The target, a PIG-L deacetylase family protein from Klebsiella pneumoniae: MKKWLIISPHADDAELGCGGAMSRAVENDIEVHIAVVTIKGEWHVRNGIYVSSETRKKELTNAMLEAGATLHIINKINDNEDFDLCSSSKSRCVNAIDLLIENIKPDIIFIPVPSFHQEHKWVYECSIAATRTTKNADSPKSVIAYEYPPAGWGDSGS

The starting minibinder, 83 residues long: SFYYFLFGFPFELLPEASEEELERTWSDVAETLIILYGLSEEEAEELVARFEEGVREAGGDKEEIYRAKREIDRELEEILRRN

The two are predicted to dock like this:
């Protein structure tokens, strides 16, 4: 059984765990692991609704369970905490990814392409460092960069 | 929505990758396209071969690699629209 590890910068990409892509991978006997680097509470400004960190974690956990994927969370930020990922320790993030690679032994690691968003570039750099420091026996066979689709691209509506 | 898995090896690692690592990675990209998008083996292999050629011609130039990627994205969208 092939094993995939997907590094996701944020929890707000419900497509990572709920999308048809993850369900298709699981249907093809892929053991799918998704590592979300940061999950925290968020304001939905249009509705005036705050979604707590714990609620977002529950929703993401349920979505991954329904897709048949395993969720890993690197940084869960409590609602009363300030957190700036880009000012945090890269070595801690690299070590967390190294540990996931050692424990899962994925055949493929999917890392986010760097983008103009600072957190995506930061996560990309940590992921690259993690793949360089892992020994050959535990290293993924392939490292594939992926991109979040733009709105309207690759949607089922196309 | 779904993700485009469009680069084989990350840019920063391409100068260090062996030919065997690259061949394995391109094979895995093609298989990923088949699994995620339901492409035929021929469709996936042709897309990957063209992307691989574009990456090789870029000689490490990130702007040229991104240009090759955008071409493959467009072709993938056309294939999916036909299916």
């Amino acid at each position: 059984m092939k094993k995939w590890l997907i590094i996701s910068p944020h929890a707000d990409d419900a497509e990572l765990g709920c999308g048809g892509a993850m369900s298709r991978a699981v249907e093809n006997d892929i053991e799918v692991h998704i590592a979300v680097v940061t999950i925290k509470g968020e304001w939905h400004v249009r509705n005036g609704i705050y979604v707590s960190s714990e609620t977002r974690k529950k929703e993401l956990t349920n979505a991954m369970l329904e897709a048949g994927a395993t969720l890993h969370i690197i940084n869960k930020i409590n609602d009363n905490e300030d957190f700036d990922l880009c000012s945090s320790s890269k070595s801690r993030c690299v070590n967390a990814i190294d540990l996931l690679i050692e424990n899962i032994k994925p055949d493929i690691i999917f890392i986010p392409v760097p983008s103009f968003h600072q957190e995506h570039k930061w996560v990309y750099e940590c992921s690259i460092a993690a793949t360089r420091t892992t020994k050959n026996a535990d290293s993924p066979k392939s490292v594939i960069a992926y991109e979040y689709p733009p709105a309207g691209w690759g949607d089922s509506g196309s | 929505s779904f993700y485009y898995f469009l680069f084989g090896f990350p840019f920063e690692l391409l100068p260090e990758a062996s030919e065997e690592e690259l061949e394995r990675t391109w094979s895995d990209v093609a298989e990923t396209l088949i699994i995620l998008y339901g492409l035929s083996e021929e469709e996936a292999e042709e897309l990957v071969a063209r992307f691989e050629e574009g990456v090789r011609e870029a000689g490490g130039d990130k702007e040229e690699i991104y240009r090759a990627k955008r071409e493959i994205d467009r072709e993938l969208e056309e294939i999916l629209r036909r299916n």

All structures and binding effects here were inferred by computation, not observed in experiments.

The site centred on target strands carrying Trp4, Ile108, Phe110 and Ser142 through Glu147. Flanking them were helices bearing Ala21, Arg24, Ala25 and Asn28 in one stretch and Tyr124, Ile128 and Arg132 in another. The binder's strand paired with the target's through a backbone hydrogen bond from Phe7 to target Ala145. Its first helix lay by target Ile128, and its second crossed target Trp4 and Phe110.

Each mutant was built on the best design so far, called the reference, and compared with it. Mutated positions always belong to the binder.

## Mutant 1: positions 29 and 77

Valine 29 to tryptophan with glutamate 77 to valine — predicted call: far worse. Val29, in the second helix, had rested against target Ile144, which the much larger tryptophan only grazed. Val77 found target Trp153, but binder Phe7 lost its packing on target Val113 and Ala145. The indole may have been too bulky to let the binder settle.

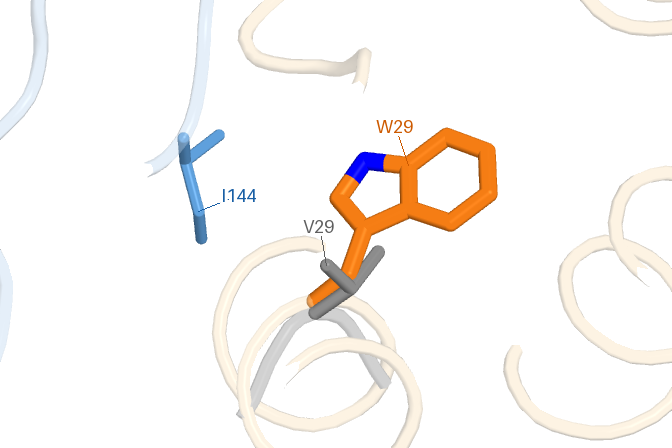
Valine 29 to tryptophan beside target Ile144, with the old side chain gray, the new one orange and target residues blue. Only one of the repeated predictions is pictured each time, with dashes for its possible hydrogen bonds; a bond that most other predictions lack is treated as absent in the text.

## Mutant 2: positions 10 and 73

Incorporating proline 10 to glutamate and aspartate 73 to glutamate was predicted to reduce affinity sharply. Pro10, in the loop after the strand, had sat on target Ile111, Ile128 and Val143, a greasy patch poorly suited to a carboxylate. Glu10 merely brushed target Tyr124, the binder shifted, and Phe7 lost its backbone bond. Glu73 no longer sat near the like charge of target Glu147, evidently too little compensation.

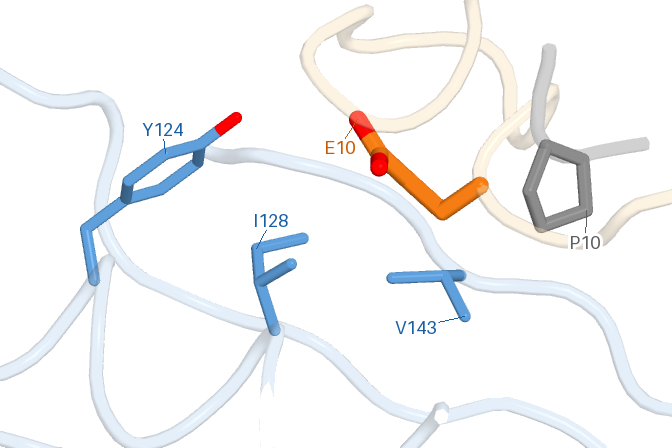
Proline 10 to glutamate near target Tyr124, Ile128 and Val143, with the old binder laid onto the new pose.

## Mutant 3: positions 2 and 36

The mutant carrying phenylalanine 2 to methionine and leucine 36 to arginine, modelled with the target, was seemingly a much weaker binder. Position 2 made only glancing contact either way. Arg36, in the second helix, kept leucine's contacts with target Ala21 and Arg24 but lost target Trp4, as did binder Thr32. A charge at this hydrophobic spot was the likelier cause.

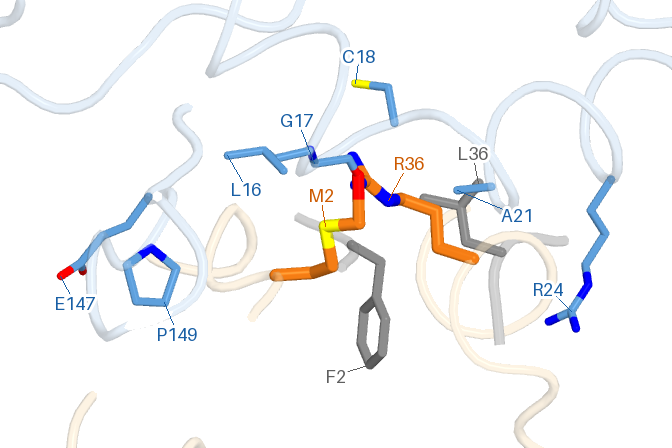
Leucine 36 to arginine and phenylalanine 2 to methionine, with target residues including Ala21, Arg24 and Pro149.

## Mutant 4: positions 3 and 75

With tyrosine 3 to histidine and glutamate 75 to aspartate installed, the binder was predicted to be about equivalent. His3 gave up tyrosine's packing on target Pro149, and position 75 had no lasting contact in either form. Target Glu147 lost both its salt bridge to binder Lys69 and its unfavorable neighbour, binder Asp73, changes that may have cancelled.

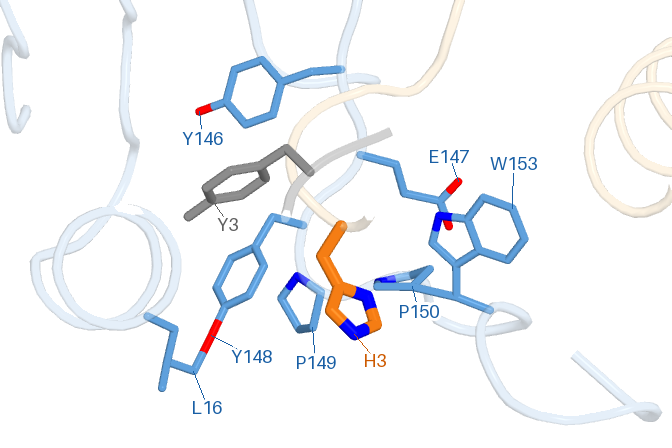
Tyrosine 3 to histidine near target Glu147 and Pro149.

## Mutant 5: positions 9 and 32

Changing phenylalanine 9 to leucine and threonine 32 to valine seemed to help predicted binding. Leu9, like the phenylalanine, hardly reached target Val143. Val32 kept threonine's place on target Trp4 and Phe110, and replacing a hydroxyl with a methyl plausibly suited those rings, though neither mutation was tested alone.

Binder Phe5, Phe7 and Pro10 gained packing on target Pro149, Glu147 and Ala145 respectively, while Lys69 and Asp73 left target Glu147. This mutant became the reference.

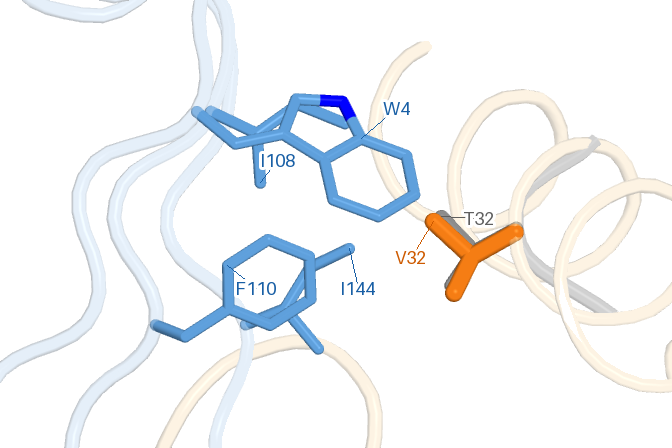
Threonine 32 to valine among target Trp4, Ile108, Phe110 and Ile144.

## Mutant 6: positions 10 and 35

Proline 10 to tyrosine with isoleucine 35 to aspartate — predicted call: far worse. Tyr10 lost nearly all of proline's packing and the binder moved, suggesting that a large ring fitted here no better than a charge. Ile35, in the second helix, had nestled among target Trp4, Ala25, Asn28 and Ile30. Asp35 traded some of that packing for backbone hydrogen bonds and a salt bridge to target Lys2, but probably paid for putting a charge beside nonpolar groups.

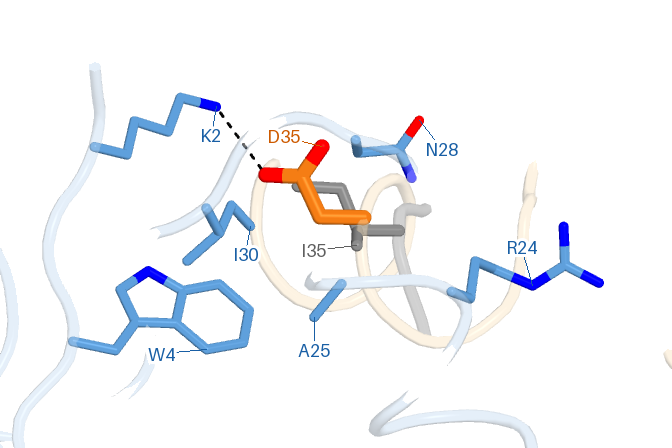
Isoleucine 35 to aspartate among target Lys2, Trp4, Ala25, Asn28 and Ile30.

## Mutant 7: positions 16 and 35

Incorporating glutamate 16 to lysine and isoleucine 35 to leucine was expected to reduce affinity. Glu16, in the first helix, had formed a salt bridge with target Arg132. Lysine put like charges together, and binder Glu12 lost its hydrogen bond to that arginine. Leu35 kept all of isoleucine's partners, so the charge reversal was the more obvious suspect, although leucine's different branching could have contributed.

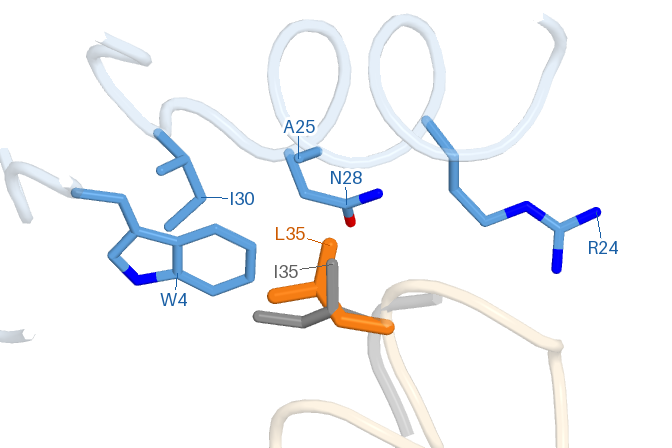
Isoleucine 35 to leucine among target Trp4, Ala25, Asn28 and Ile30.

## Mutant 8: positions 7 and 31

Modelled in complex, the mutant with phenylalanine 7 to isoleucine and glutamate 31 to glutamine looked like a weaker binder. Ile7 preserved the backbone bond and the packing on target Val113 and Ala145, but fell short of target Tyr146 and Glu147, which the ring had reached. Neutral Gln31 lost the salt bridge to target Lys2. Either loss could have mattered.

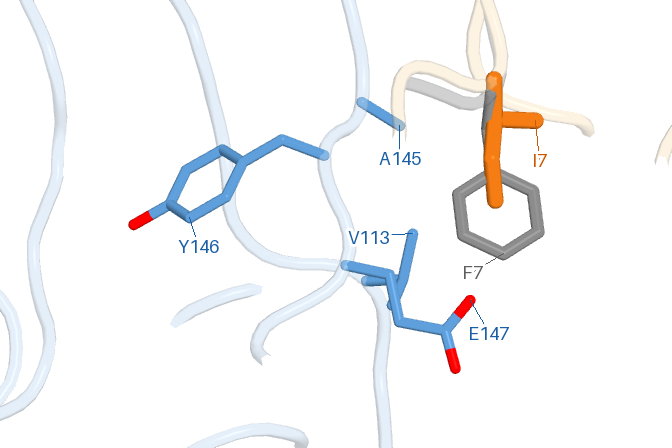
Phenylalanine 7 to isoleucine against target Val113, Ala145, Tyr146 and Glu147.

## Mutant 9: positions 4 and 5

With tyrosine 4 to isoleucine and phenylalanine 5 to arginine installed, the binder was predicted to be superior. Ile4, just before the strand, stayed on target Tyr146 and Tyr148 while releasing target Gly17. Arg5 kept the backbone bond to target Glu147 and exchanged packing on target Pro149 and Trp153 for packing and a salt bridge with that glutamate.

Pairing the charge was a plausible source of the gain, though Ile4 may have shared in it. Despite losing the bridge from Glu16 to target Arg132, this mutant became the reference.

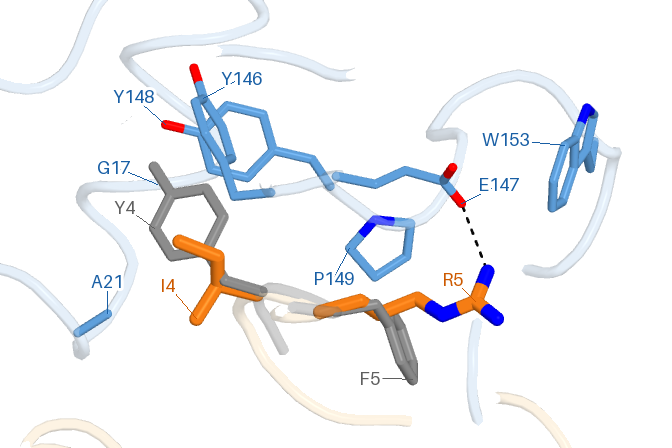
Phenylalanine 5 to arginine and tyrosine 4 to isoleucine, near target Tyr146, Glu147, Tyr148 and Pro149.

## Mutant 10: positions 12 and 36

Changing glutamate 12 to asparagine and leucine 36 to aspartate seemed to hurt modelled binding badly. The shorter Asn12, in the first helix, let go of target Tyr124. Asp36 lost target Trp4 just as arginine had, suggesting that neither charge could replace leucine. The binder also shifted, breaking the salt bridge from Arg5 to target Glu147.

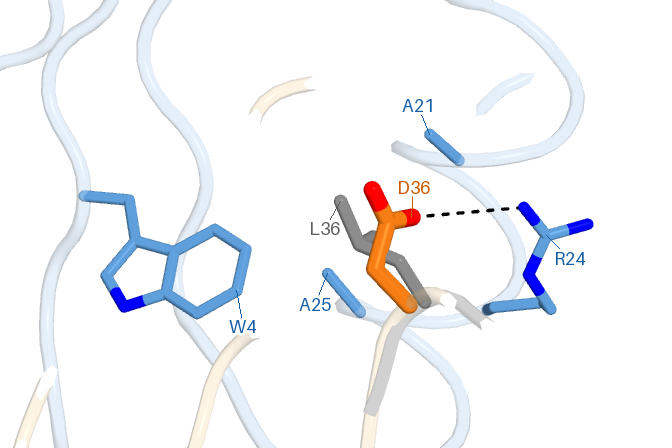
Leucine 36 to aspartate near target Trp4, Ala21, Arg24 and Ala25.

## Mutant 11: positions 13 and 32

Leucine 13 to valine with valine 32 to glutamine — predicted call: far worse. No reliable bound arrangement emerged, leaving no new contacts to interpret. Leu13 had covered target Ile128 and Val143, which valine might have been too short to reach. Glutamine would have brought a longer, polar side chain against target Trp4 and Phe110.

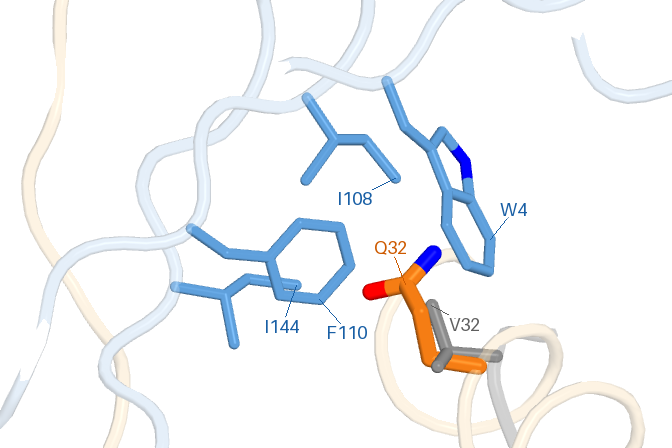
Valine 32 to glutamine with target Trp4, Ile108, Phe110 and Ile144.

## Mutant 12: positions 13 and 24

Incorporating leucine 13 to tyrosine and arginine 24 to glutamine was predicted to leave affinity about the same. Tyr13 kept leucine's partners and added packing and hydrogen bonds around target Thr131 and Arg132, so the first helix had room for a ring here. Gln24, in the second helix, lost arginine's packing and hydrogen bond with target Lys141. Gain and loss may have balanced, and the reference stayed.

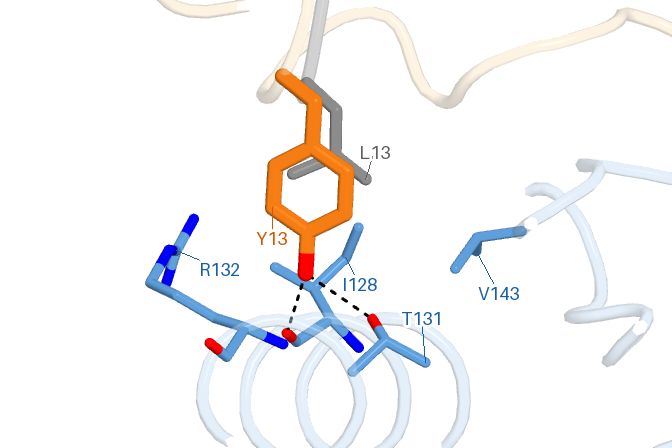
Leucine 13 to tyrosine among target Ile128, Thr131, Arg132 and Val143.

## Mutant 13: positions 21 and 37

The modelled mutant with glutamate 21 to proline and tyrosine 37 to phenylalanine appeared to bind far more weakly. Position 21 had no persistent target contact, but proline can distort a helix, and both mutations lay in the second one. Tyr37 had skimmed target Arg24, whereas Phe37 landed on target Trp153 and Gly154 as the binder moved. Binder Ile4, Leu6 and Phe7 all lost packing, so the new contact probably reflected displacement.

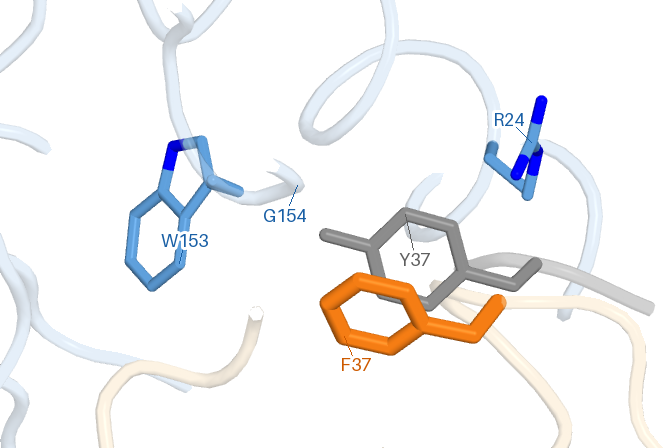
Tyrosine 37 to phenylalanine with target Arg24, Trp153 and Gly154.

## Mutant 14: positions 2 and 7

With phenylalanine 2 to leucine and phenylalanine 7 to proline installed, the binder was predicted to be greatly inferior. Proline lacks the amide hydrogen used in strand pairing, and Pro7 lost both the bond to target Ala145 and all of the ring's packing. Binder Arg5 lost its backbone bond too. In the altered pose, Leu2 reached target Phe110 and Tyr146, a poor exchange.

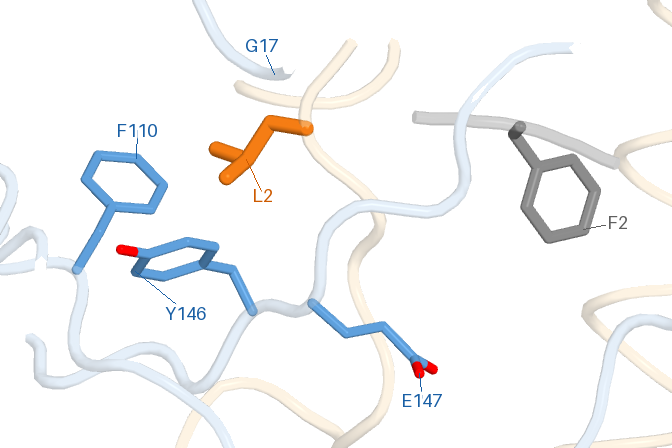
Phenylalanine 2 to leucine near target Phe110 and Tyr146, with the old binder laid onto the new pose.

## Mutant 15: positions 11 and 21

Changing phenylalanine 11 to tyrosine and glutamate 21 to glutamine seemed to do little to predicted binding. Either ring at position 11, in the first helix, only brushed target Tyr124, and Gln21 stayed clear of the target. Binder Glu16 regained its bridge to target Arg132 without evident benefit. Tolerance of glutamine suggested that mutant 13 had not simply missed the charge of Glu21.

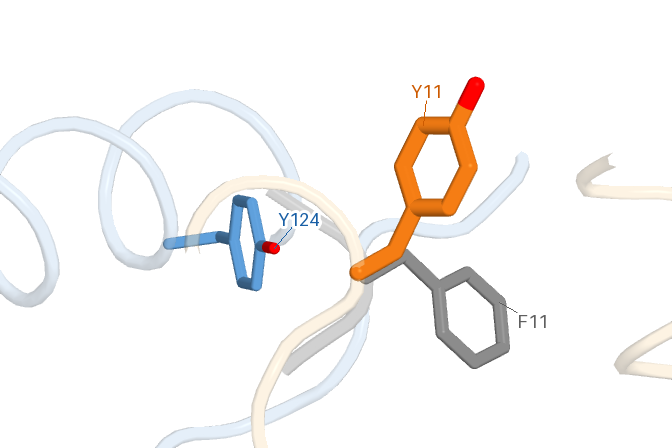
Phenylalanine 11 to tyrosine beside target Tyr124.

## Mutant 16: positions 9 and 35

Leucine 9 to asparagine with isoleucine 35 to phenylalanine — predicted call: far worse. The complex could not be modelled with confidence, so contacts offered no explanation. Phenylalanine may have overfilled the space by target Trp4 and Ile30, or polar Asn9 may have unsettled the loop after the strand.

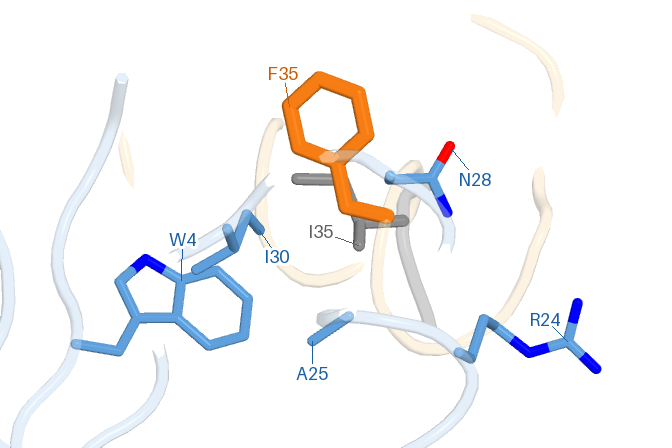
Isoleucine 35 to phenylalanine with target Trp4, Ala25, Asn28 and Ile30.

## Mutant 17: positions 2 and 11

Incorporating phenylalanine 2 to leucine and phenylalanine 11 to isoleucine was not expected to alter affinity much. Leu2 and Ile11 only grazed target Pro149 and Tyr124 respectively, and binder Leu36 lost its hydrogen bond to target Arg24 at little apparent cost. Since Leu2 was tolerated here, Pro7 was very likely the problem in mutant 14.

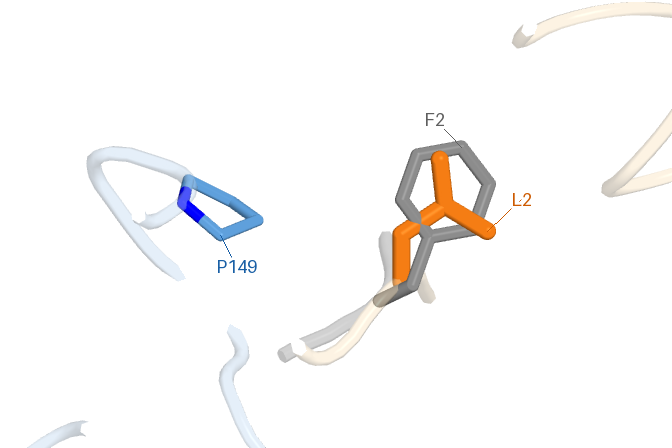
Phenylalanine 2 to leucine near target Pro149.

## Mutant 18: positions 7 and 66

In the modelled complex, the mutant with phenylalanine 7 to leucine and tyrosine 66 to phenylalanine was seemingly a weaker binder. Like isoleucine, Leu7 held target Val113 and Ala145 but missed Tyr146 and Glu147, again pointing to the ring's reach. Phe66, in the fourth helix, lost tyrosine's faint contacts. Target Glu147 also lost its bridge to binder Arg5 and had binder Asp73 close by once more.

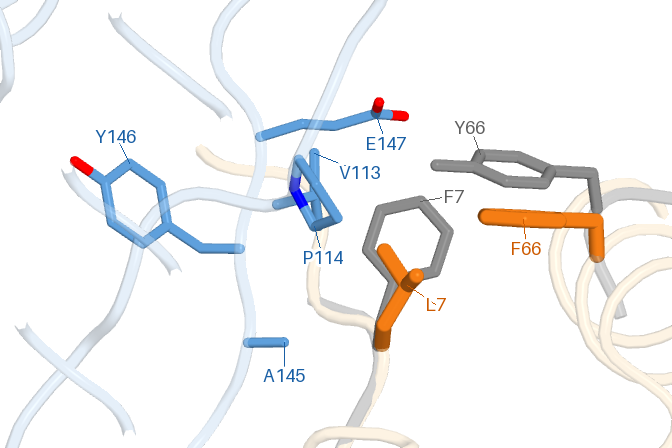
Phenylalanine 7 to leucine and tyrosine 66 to phenylalanine, near target Val113, Pro114, Ala145, Tyr146 and Glu147.

## The final design and what the target wants

The best design overall was mutant 9: SFYIRLFGLPFELLPEASEEELERTWSDVAEVLIILYGLSEEEAEELVARFEEGVREAGGDKEEIYRAKREIDRELEEILRRN

It carried tyrosine 4 to isoleucine, phenylalanine 5 to arginine, phenylalanine 9 to leucine and threonine 32 to valine. Its interface was modelled with confidence, and it was predicted to be far better than the starting binder.

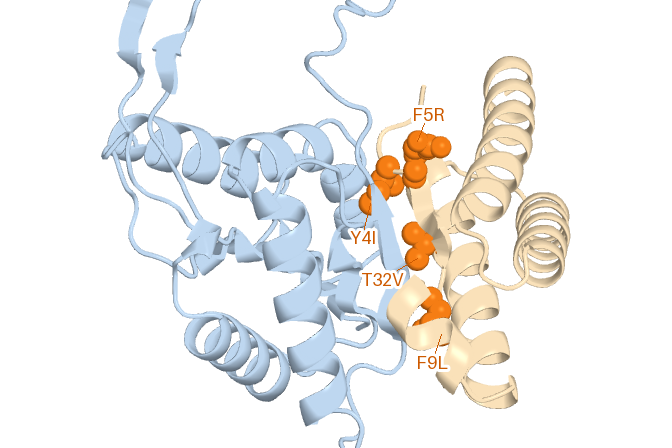
The whole final complex, with the target pale blue, the binder pale orange and side chains that differ from the start as orange spheres.

Because mutations came in pairs, preferences at single positions remained inferences. The predictions favored a binder strand paired with target Ala145 and Glu147 through the backbone of positions 5, 7 and 8. Along it, they favored hydrophobic Ile4 on target Tyr146 and Tyr148, positive Arg5 by target Glu147, Leu6 on target Phe110 and Ile144, and an aromatic ring at position 7. Beyond it, compact Pro10 and a sizeable leucine or tyrosine at position 13 suited target Ile128 and Val143.

On the second helix, the predictions favored modest aliphatic side chains: Val29 on target Ile144, and Val32, Ile35 and Leu36 around target Trp4. Polar partners belonged at the rim, with Glu31 by target Lys2, Asp28 by target Ser142 and Glu12 by target Tyr124. Positions 2, 3, 11 and 75 appeared to have some freedom.

The models argued against charged or polar groups at positions 10, 32, 35 and 36, bulky rings at 10, 29 and 35, a positive charge facing target Arg132, and new prolines in the pairing strand or second helix.